# A minibinder for a Gemella DUF1963 protein, mutation by mutation

Our target, a DUF1963 domain-containing protein from Gemella: MITIEDINKVIEKIKNENTKEYISISINGDRGLNVKTSKFGGVPYIAQDTEVPVDAEGNQLALLAQINCTELPENDIYPKEGLLQFWISRDDSFGLFSKGTNVVKYIKDIDENITNGDVLSKYHLPSEDNDEEYSPFQERDASFALTFNKGTSTITATDFLFEDIAKDAIRELFPEEQVEDLYEDLDSEVYEKLFKAFEGVKHAIGGYPTFVQWDPRDPENKEAYNTMLLQIESEWDPNTKDNLIMWGDSGVANFFINKEKLANLDFEDVLFNWDCC

Our starting design, a 63-residue minibinder: EDFRERLLERIERALEEAREELGDDDLDVEIRDREDDNGTLIFLLTIVSVNTGERKIRLIRIR

In silico complex, binder last:
Amino acid sequence: MITIEDINKVIEKIKNENTKEYISISINGDRGLNVKTSKFGGVPYIAQDTEVPVDAEGNQLALLAQINCTELPENDIYPKEGLLQFWISRDDSFGLFSKGTNVVKYIKDIDENITNGDVLSKYHLPSEDNDEEYSPFQERDASFALTFNKGTSTITATDFLFEDIAKDAIRELFPEEQVEDLYEDLDSEVYEKLFKAFEGVKHAIGGYPTFVQWDPRDPENKEAYNTMLLQIESEWDPNTKDNLIMWGDSGVANFFINKEKLANLDFEDVLFNWDCC
Amino acid sequence: EDFRERLLERIERALEEAREELGDDDLDVEIRDREDDNGTLIFLLTIVSVNTGERKIRLIRIR
């Protein structure tokens, strides 16, 4: 029988053995954002001769996030230079129900002469005037400056590998206890303590993902989407007492990529997901 | 078996919350579903206040 004292040892072991480098992202106010700065929402960098990304029906996508890699602290996750852009569909699913509508673009060669005005001549900034458009941003034309901090994080309880890792830790520390199913074989108090010890992080590059419901990744194909490229959660502004970002109902969005494809700057196969309460 | 009951309960809860958030008991609801690569069903609820046109979305994953 696994006690509370025993599960505390399991929790410590899991945390000590399951860490990743990550970069936390904090939202600042709107501050002099030009086309090449890091941002959530706002005006993307688009080269003069480049078309705005569109969905299969020709509707423009919206910039969810742009990360200027030179603004990041030293890290082994993202490229050292260039812009990573995360585009989502403006439909009510943000592209979850439509194939080919979530695009990640990498831009190495930046034309320093491109202005917000140049981009806005062809990119339609999201607006509340269009009843058919949806956005995770409360103010659809919001543009948030970002601050980045390097750190490490532990695996989360919603990670698709968590249950196997927890069972392996229990088997190693308490080999005489026959725990084959965490929910059925642990007392409910012990189970709850285990799963509550691994709460996720907020907006992030790298590290371990957070989900409100569960991880969409295939446990039978662990390598395909083994790197969290970007996570954006819902955010409340206590000063204005209003939401800044809302994924349905207090939800979270994530982008995943294979680490070798990321190292090769190949962004053609990125898994986009969001969920909510 | 009890899948239908669990789904209906989650939908009903989402709609009750939407009525409160939108301030309107008269809602226009569209529900679409798909299956992800793992066989999980995903339901998208697009909820519109009939009186104001204000909109909310909810996403339900269920097995």

The site lay mostly in the target's loops, mixing aromatic residues (F94, F97, Y134, W214, W274) with acidic ones (D92, D131, D249). The binder faced it with a helix and three strands. As we go, residues numbered 63 or lower are the binder's, and higher ones the target's.

Each candidate was made from the best design so far, the parent. All structures and binding changes were computed, not measured.

## 1. R32->H/L44->I

With R32->H/L44->I, interaction with the target was predicted to be disfavoured. R32 had formed a salt bridge with target D92 and rested on F97, while L44 nestled among D92, S93, F97 and W274. The candidate could not be placed reliably. A short, mostly neutral histidine may have lost the bridge, or isoleucine's branching may have fitted poorly.

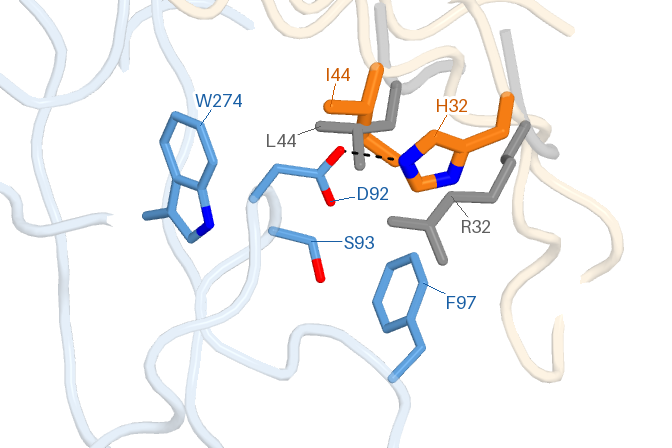
R32->H/L44->I by target D92, S93, F97 and W274, with old side chains gray, new ones orange and target residues blue. Only one of the repeated predictions is pictured each time, with dashes for its possible hydrogen bonds; only those that persist from model to model count as bonds in the text.

## 2. D33->F/R63->F

D33->F/R63->F yielded a binder predicted to match the parent, which we kept, as with any tie. Position 33 only grazed target F97 either way. R63 had lain against target W214, which phenylalanine scarcely reached, so the added rings found little to pack against.

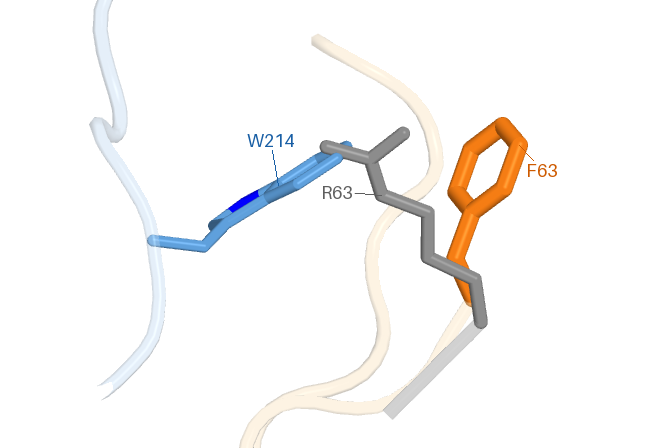
R63->F beside target W214.

## 3. R34->I/L59->K

For R34->I/L59->K, the prediction was strongly unfavourable. R34 had hydrogen-bonded to the backbone of target L96 and leaned on F97. L59 had touched target W274 and made a backbone hydrogen bond to Q213. No dependable complex emerged. Isoleucine cannot supply R34's bond, and lysine may have buried a charge beside tryptophan; either could have hurt.

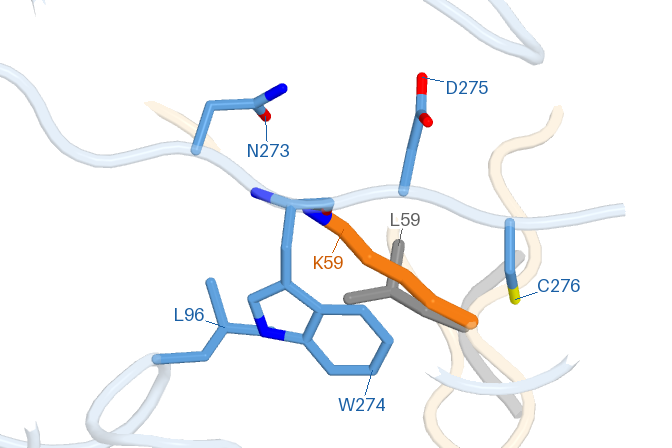
L59->K near target L96 and W274.

## 4. T40->V/I62->Y

Introduced into the parent, T40->V/I62->Y produced no net change in predicted binding. Valine, shaped much like threonine, kept the contact with target W214. Position 62 merely brushed that ring before and after.

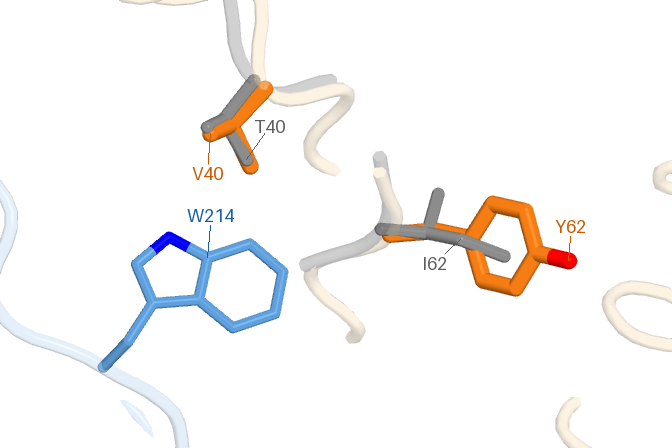
T40->V/I62->Y around target W214.

## 5. R10->T/I42->F

R10->T/I42->F weakened predicted affinity. In the parent, R10 reached from the helix to hydrogen-bond with target Q213, and I42 sat against F97. The new arrangement was uncertain, so we can only infer that threonine was too short, phenylalanine too bulky, or both.

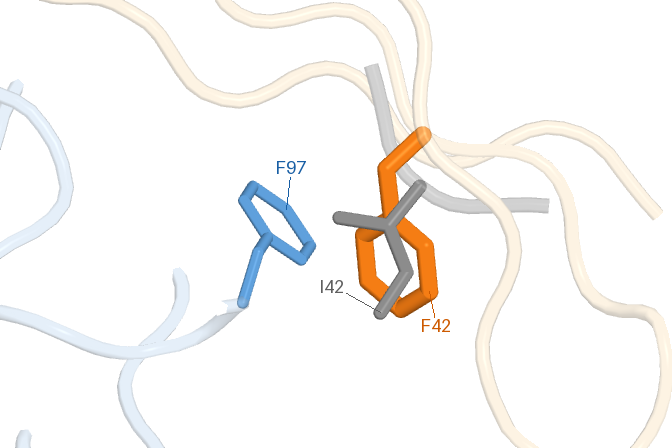
I42->F beside target F97.

## 6. D33->M/R55->N

Under D33->M/R55->N, the modelled interaction was essentially unaffected. Methionine still only skimmed target F97. Asparagine kept R55's contact with target Y134 but gave up its hydrogen bonds to the D131 and E133 backbone, and I57 lost touch with F94. Removing a positive charge near target R140 may have compensated.

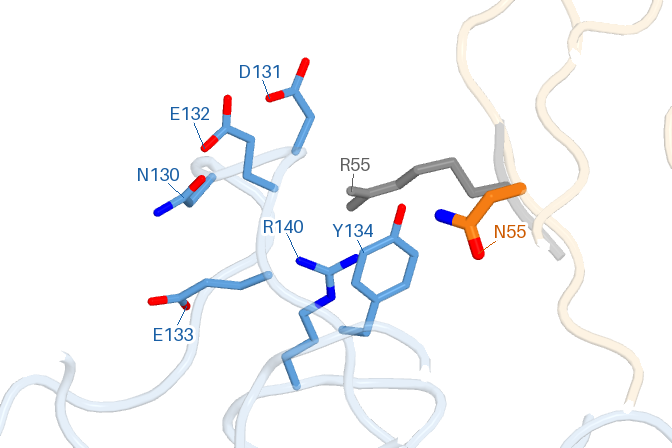
R55->N among target D131, E133, Y134 and R140.

## 7. E17->Y/R63->Q

E17->Y/R63->Q gave a binder computed to be equivalent to the parent. Tyrosine removed a negative charge near target D249 but found no lasting contact of its own. Glutamine lay against target W214, as arginine had.

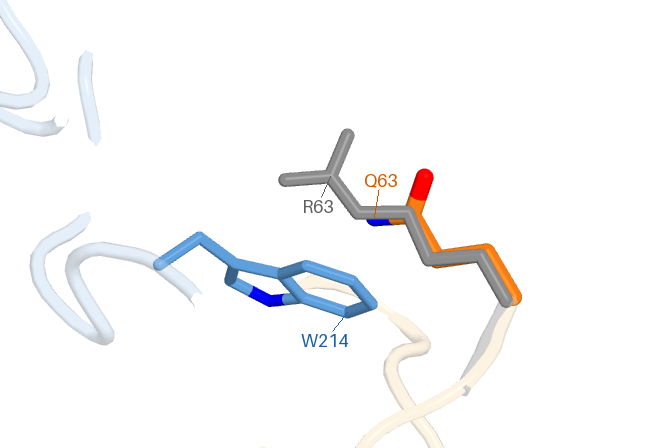
R63->Q beside target W214.

## 8. R58->K/I62->L

For R58->K/I62->L, the prediction was no appreciable effect. Lysine turned a packing contact with target D249 into a salt bridge, while position 62 stayed at the fringe of W214. Elsewhere, packing was lost between R55 and target D131 and between I57 and target F94, perhaps cancelling any benefit.

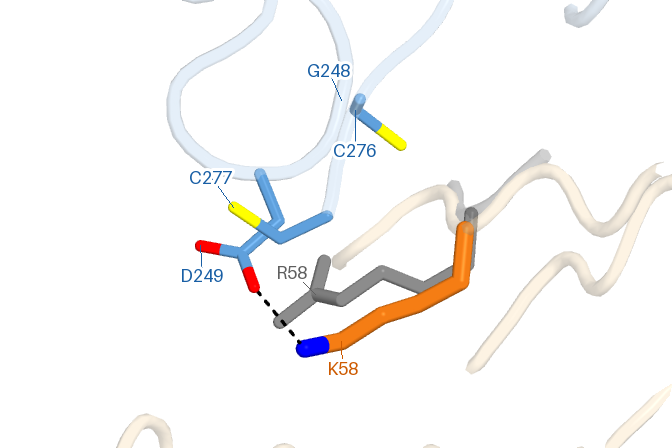
R58->K near target G248, D249 and C277.

## 9. I57->L/R61->K

I57->L/R61->K produced a gain in predicted binding and became the parent. On the third strand, leucine kept contact with target D92, F94 and Y134 but left W274. Lysine retained the hydrogen bonds to target Q213 and N273, lost one to the W274 backbone, and added packing against D275. R58 also gained a hydrogen bond to the backbone of target C277. The strand may have settled better, though neither mutation can take sole credit.

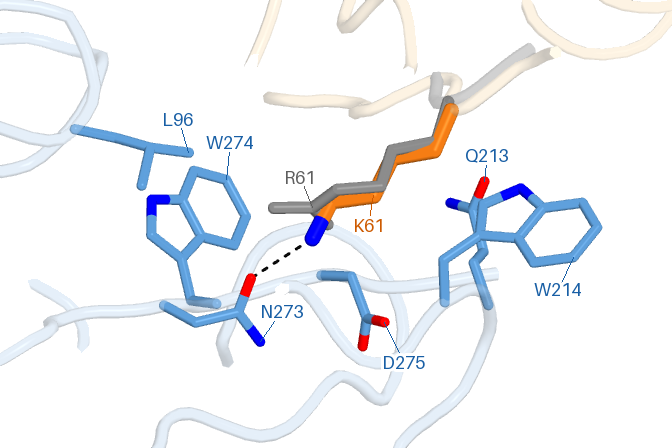
R61->K among target Q213, W214, N273, W274 and D275.

## 10. E17->R/R55->K

E17->R/R55->K improved predicted affinity, and both mutations were carried forward. On the helix, a like-charge pairing with target D249 became a salt bridge. K55 formed another with target D131, kept the bond to its backbone, and lost both the E133 bond and the close approach to positive R140. Better charge matching at either position could explain the gain.

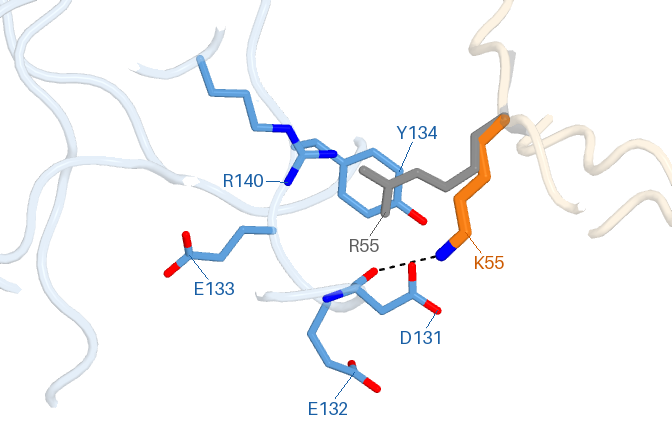
R55->K near target D131, E133, Y134 and R140.

## 11. R34->A/R63->Y

With R34->A/R63->Y, the modelled interaction was disfavoured. Alanine still touched target F97 but lost the hydrogen bond to the L96 backbone, while tyrosine stayed on W214. T46 and R58 also lost contacts. Since position 63 had tolerated other changes, suspicion fell on removing R34.

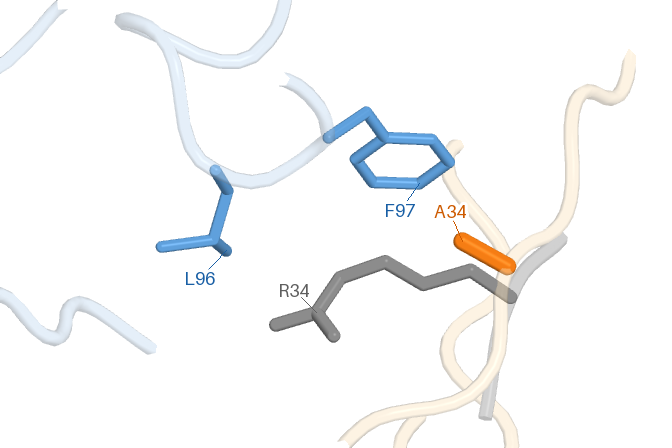
R34->A beside target L96 and F97.

## 12. R17->W/R63->M

Applied to the parent, R17->W/R63->M yielded about the same predicted binding. Tryptophan replaced the salt bridge to target D249 with a hydrogen bond and packing, apparently a fair exchange, although contacts at R58 and K61 shifted too. Methionine remained against target W214. We kept both arginines.

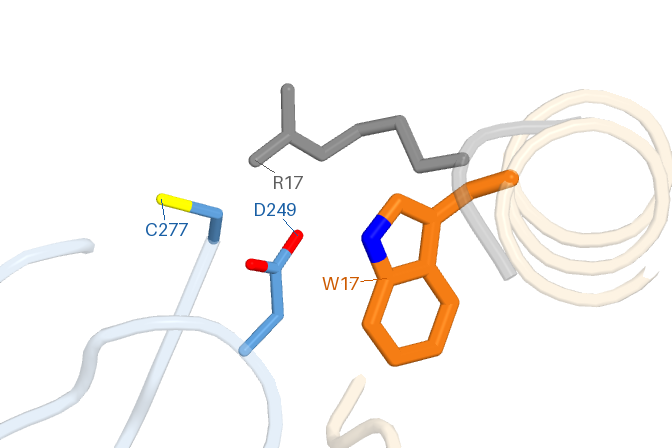
R17->W near target D249 and C277.

## 13. E21->R/T40->V

For E21->R/T40->V, the prediction was favourable, giving us a new parent. One helical turn from R17, another acid near target D249 became a salt-bridging arginine. Valine packed against target W214, which threonine by then only grazed, and D37 gained a salt bridge to target K99. T40->V had been part of a tie earlier, making the charge reversal the likelier contributor.

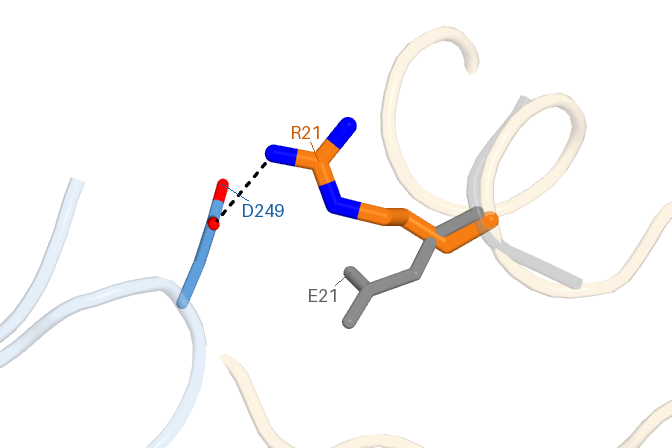
E21->R beside target D249.

## 14. R34->W/R63->H

Introduced into that parent, R34->W/R63->H produced a loss in predicted binding. Tryptophan lay against target L96 and F97 without arginine's hydrogen bond, and L59 lost its contact with L96. Histidine kept to target W214. As with alanine, packing at position 34 seemed unable to replace the bond.

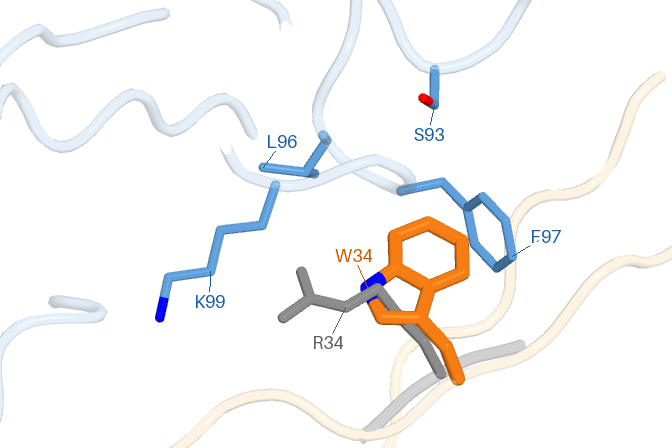
R34->W near target L96 and F97.

## 15. L27->V/L57->I

L27->V/L57->I left predicted affinity about as it was. Position 27 had no consistent target contact either way. Restoring isoleucine at 57 recovered target W274, while K55 lost a hydrogen bond to Y134. The tie hinted that R61->K had mattered more in candidate 9, though the background differed.

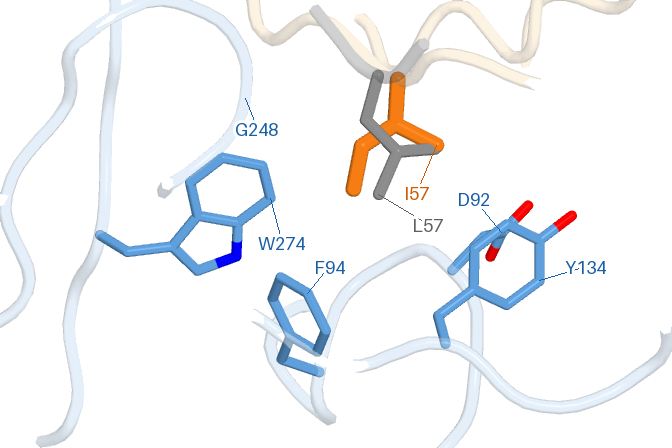
L57->I among target D92, F94, Y134 and W274.

## 16. R10->Q/D37->E

Under R10->Q/D37->E, interaction was predicted to be disfavoured. Glutamate preserved the salt bridge with target K99, but glutamine lost R10's hydrogen bond to Q213. Together with candidate 5, this suggested that arginine's reach mattered, although R10 was never changed alone.

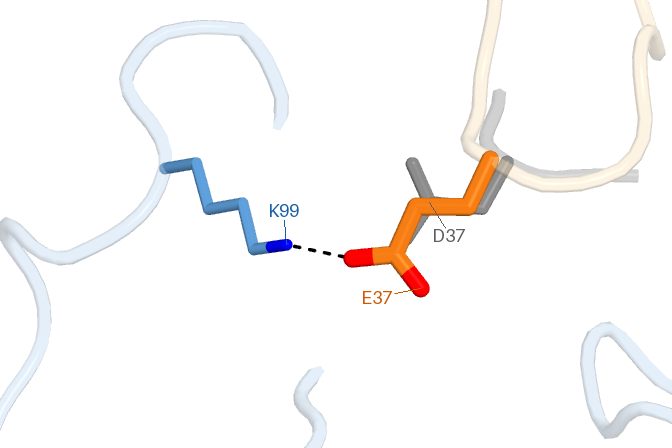
D37->E beside target K99.

## 17. R32->E/V40->A

R32->E/V40->A yielded a binder predicted to be far looser. Glutamate still touched target F97, but put a negative charge beside D92 where a salt bridge had been. Alanine remained against target W214, with less surface to offer. Repulsion was the more plausible cause, though both may have contributed.

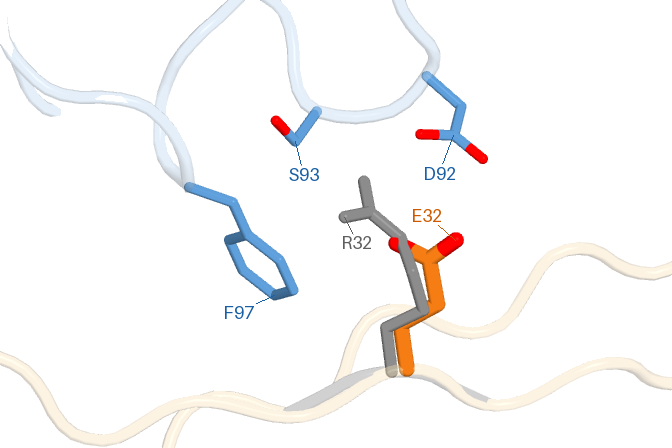
R32->E near target D92, S93 and F97.

## What this target wants from a binder

The best design was candidate 13: EDFRERLLERIERALERARERLGDDDLDVEIRDREDDNGVLIFLLTIVSVNTGEKKLRLIKIR

It carried E17->R/E21->R/T40->V/R55->K/I57->L/R61->K. Its predicted binding was far better than the start's, and its interface was modelled with confidence.

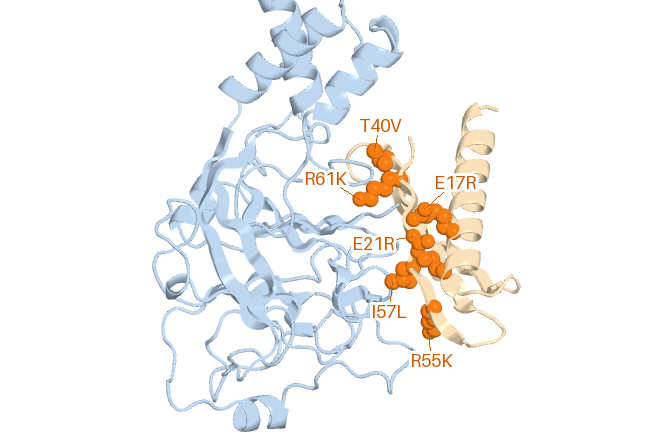
The final complex, target pale blue and binder pale orange, with side chains changed from the start as orange spheres.

Mutations came in pairs, so our lessons about single positions are inferences. The predictions favoured positive side chains facing the target's acids: R32 at D92, K55 at D131, and R17 and R21 at D249, though tryptophan also served at 17. They favoured long hydrogen-bond donors as well: R10 at Q213, R34 at the L96 backbone, and K61 at N273.

Between these, the favoured design set aliphatic side chains against target rings: V40 on W214, I42 and L44 on F97, leucine or isoleucine at 57 on F94 and Y134, and L59 on W274. Positions 27, 33, 62 and 63 appeared tolerant.

The predictions argued against replacing R10 or R34 and, less clearly, against reshaping I42 or L44. They were least kind to the candidates that put an acid at 32, facing target D92, or a charge at 59, beside target W274.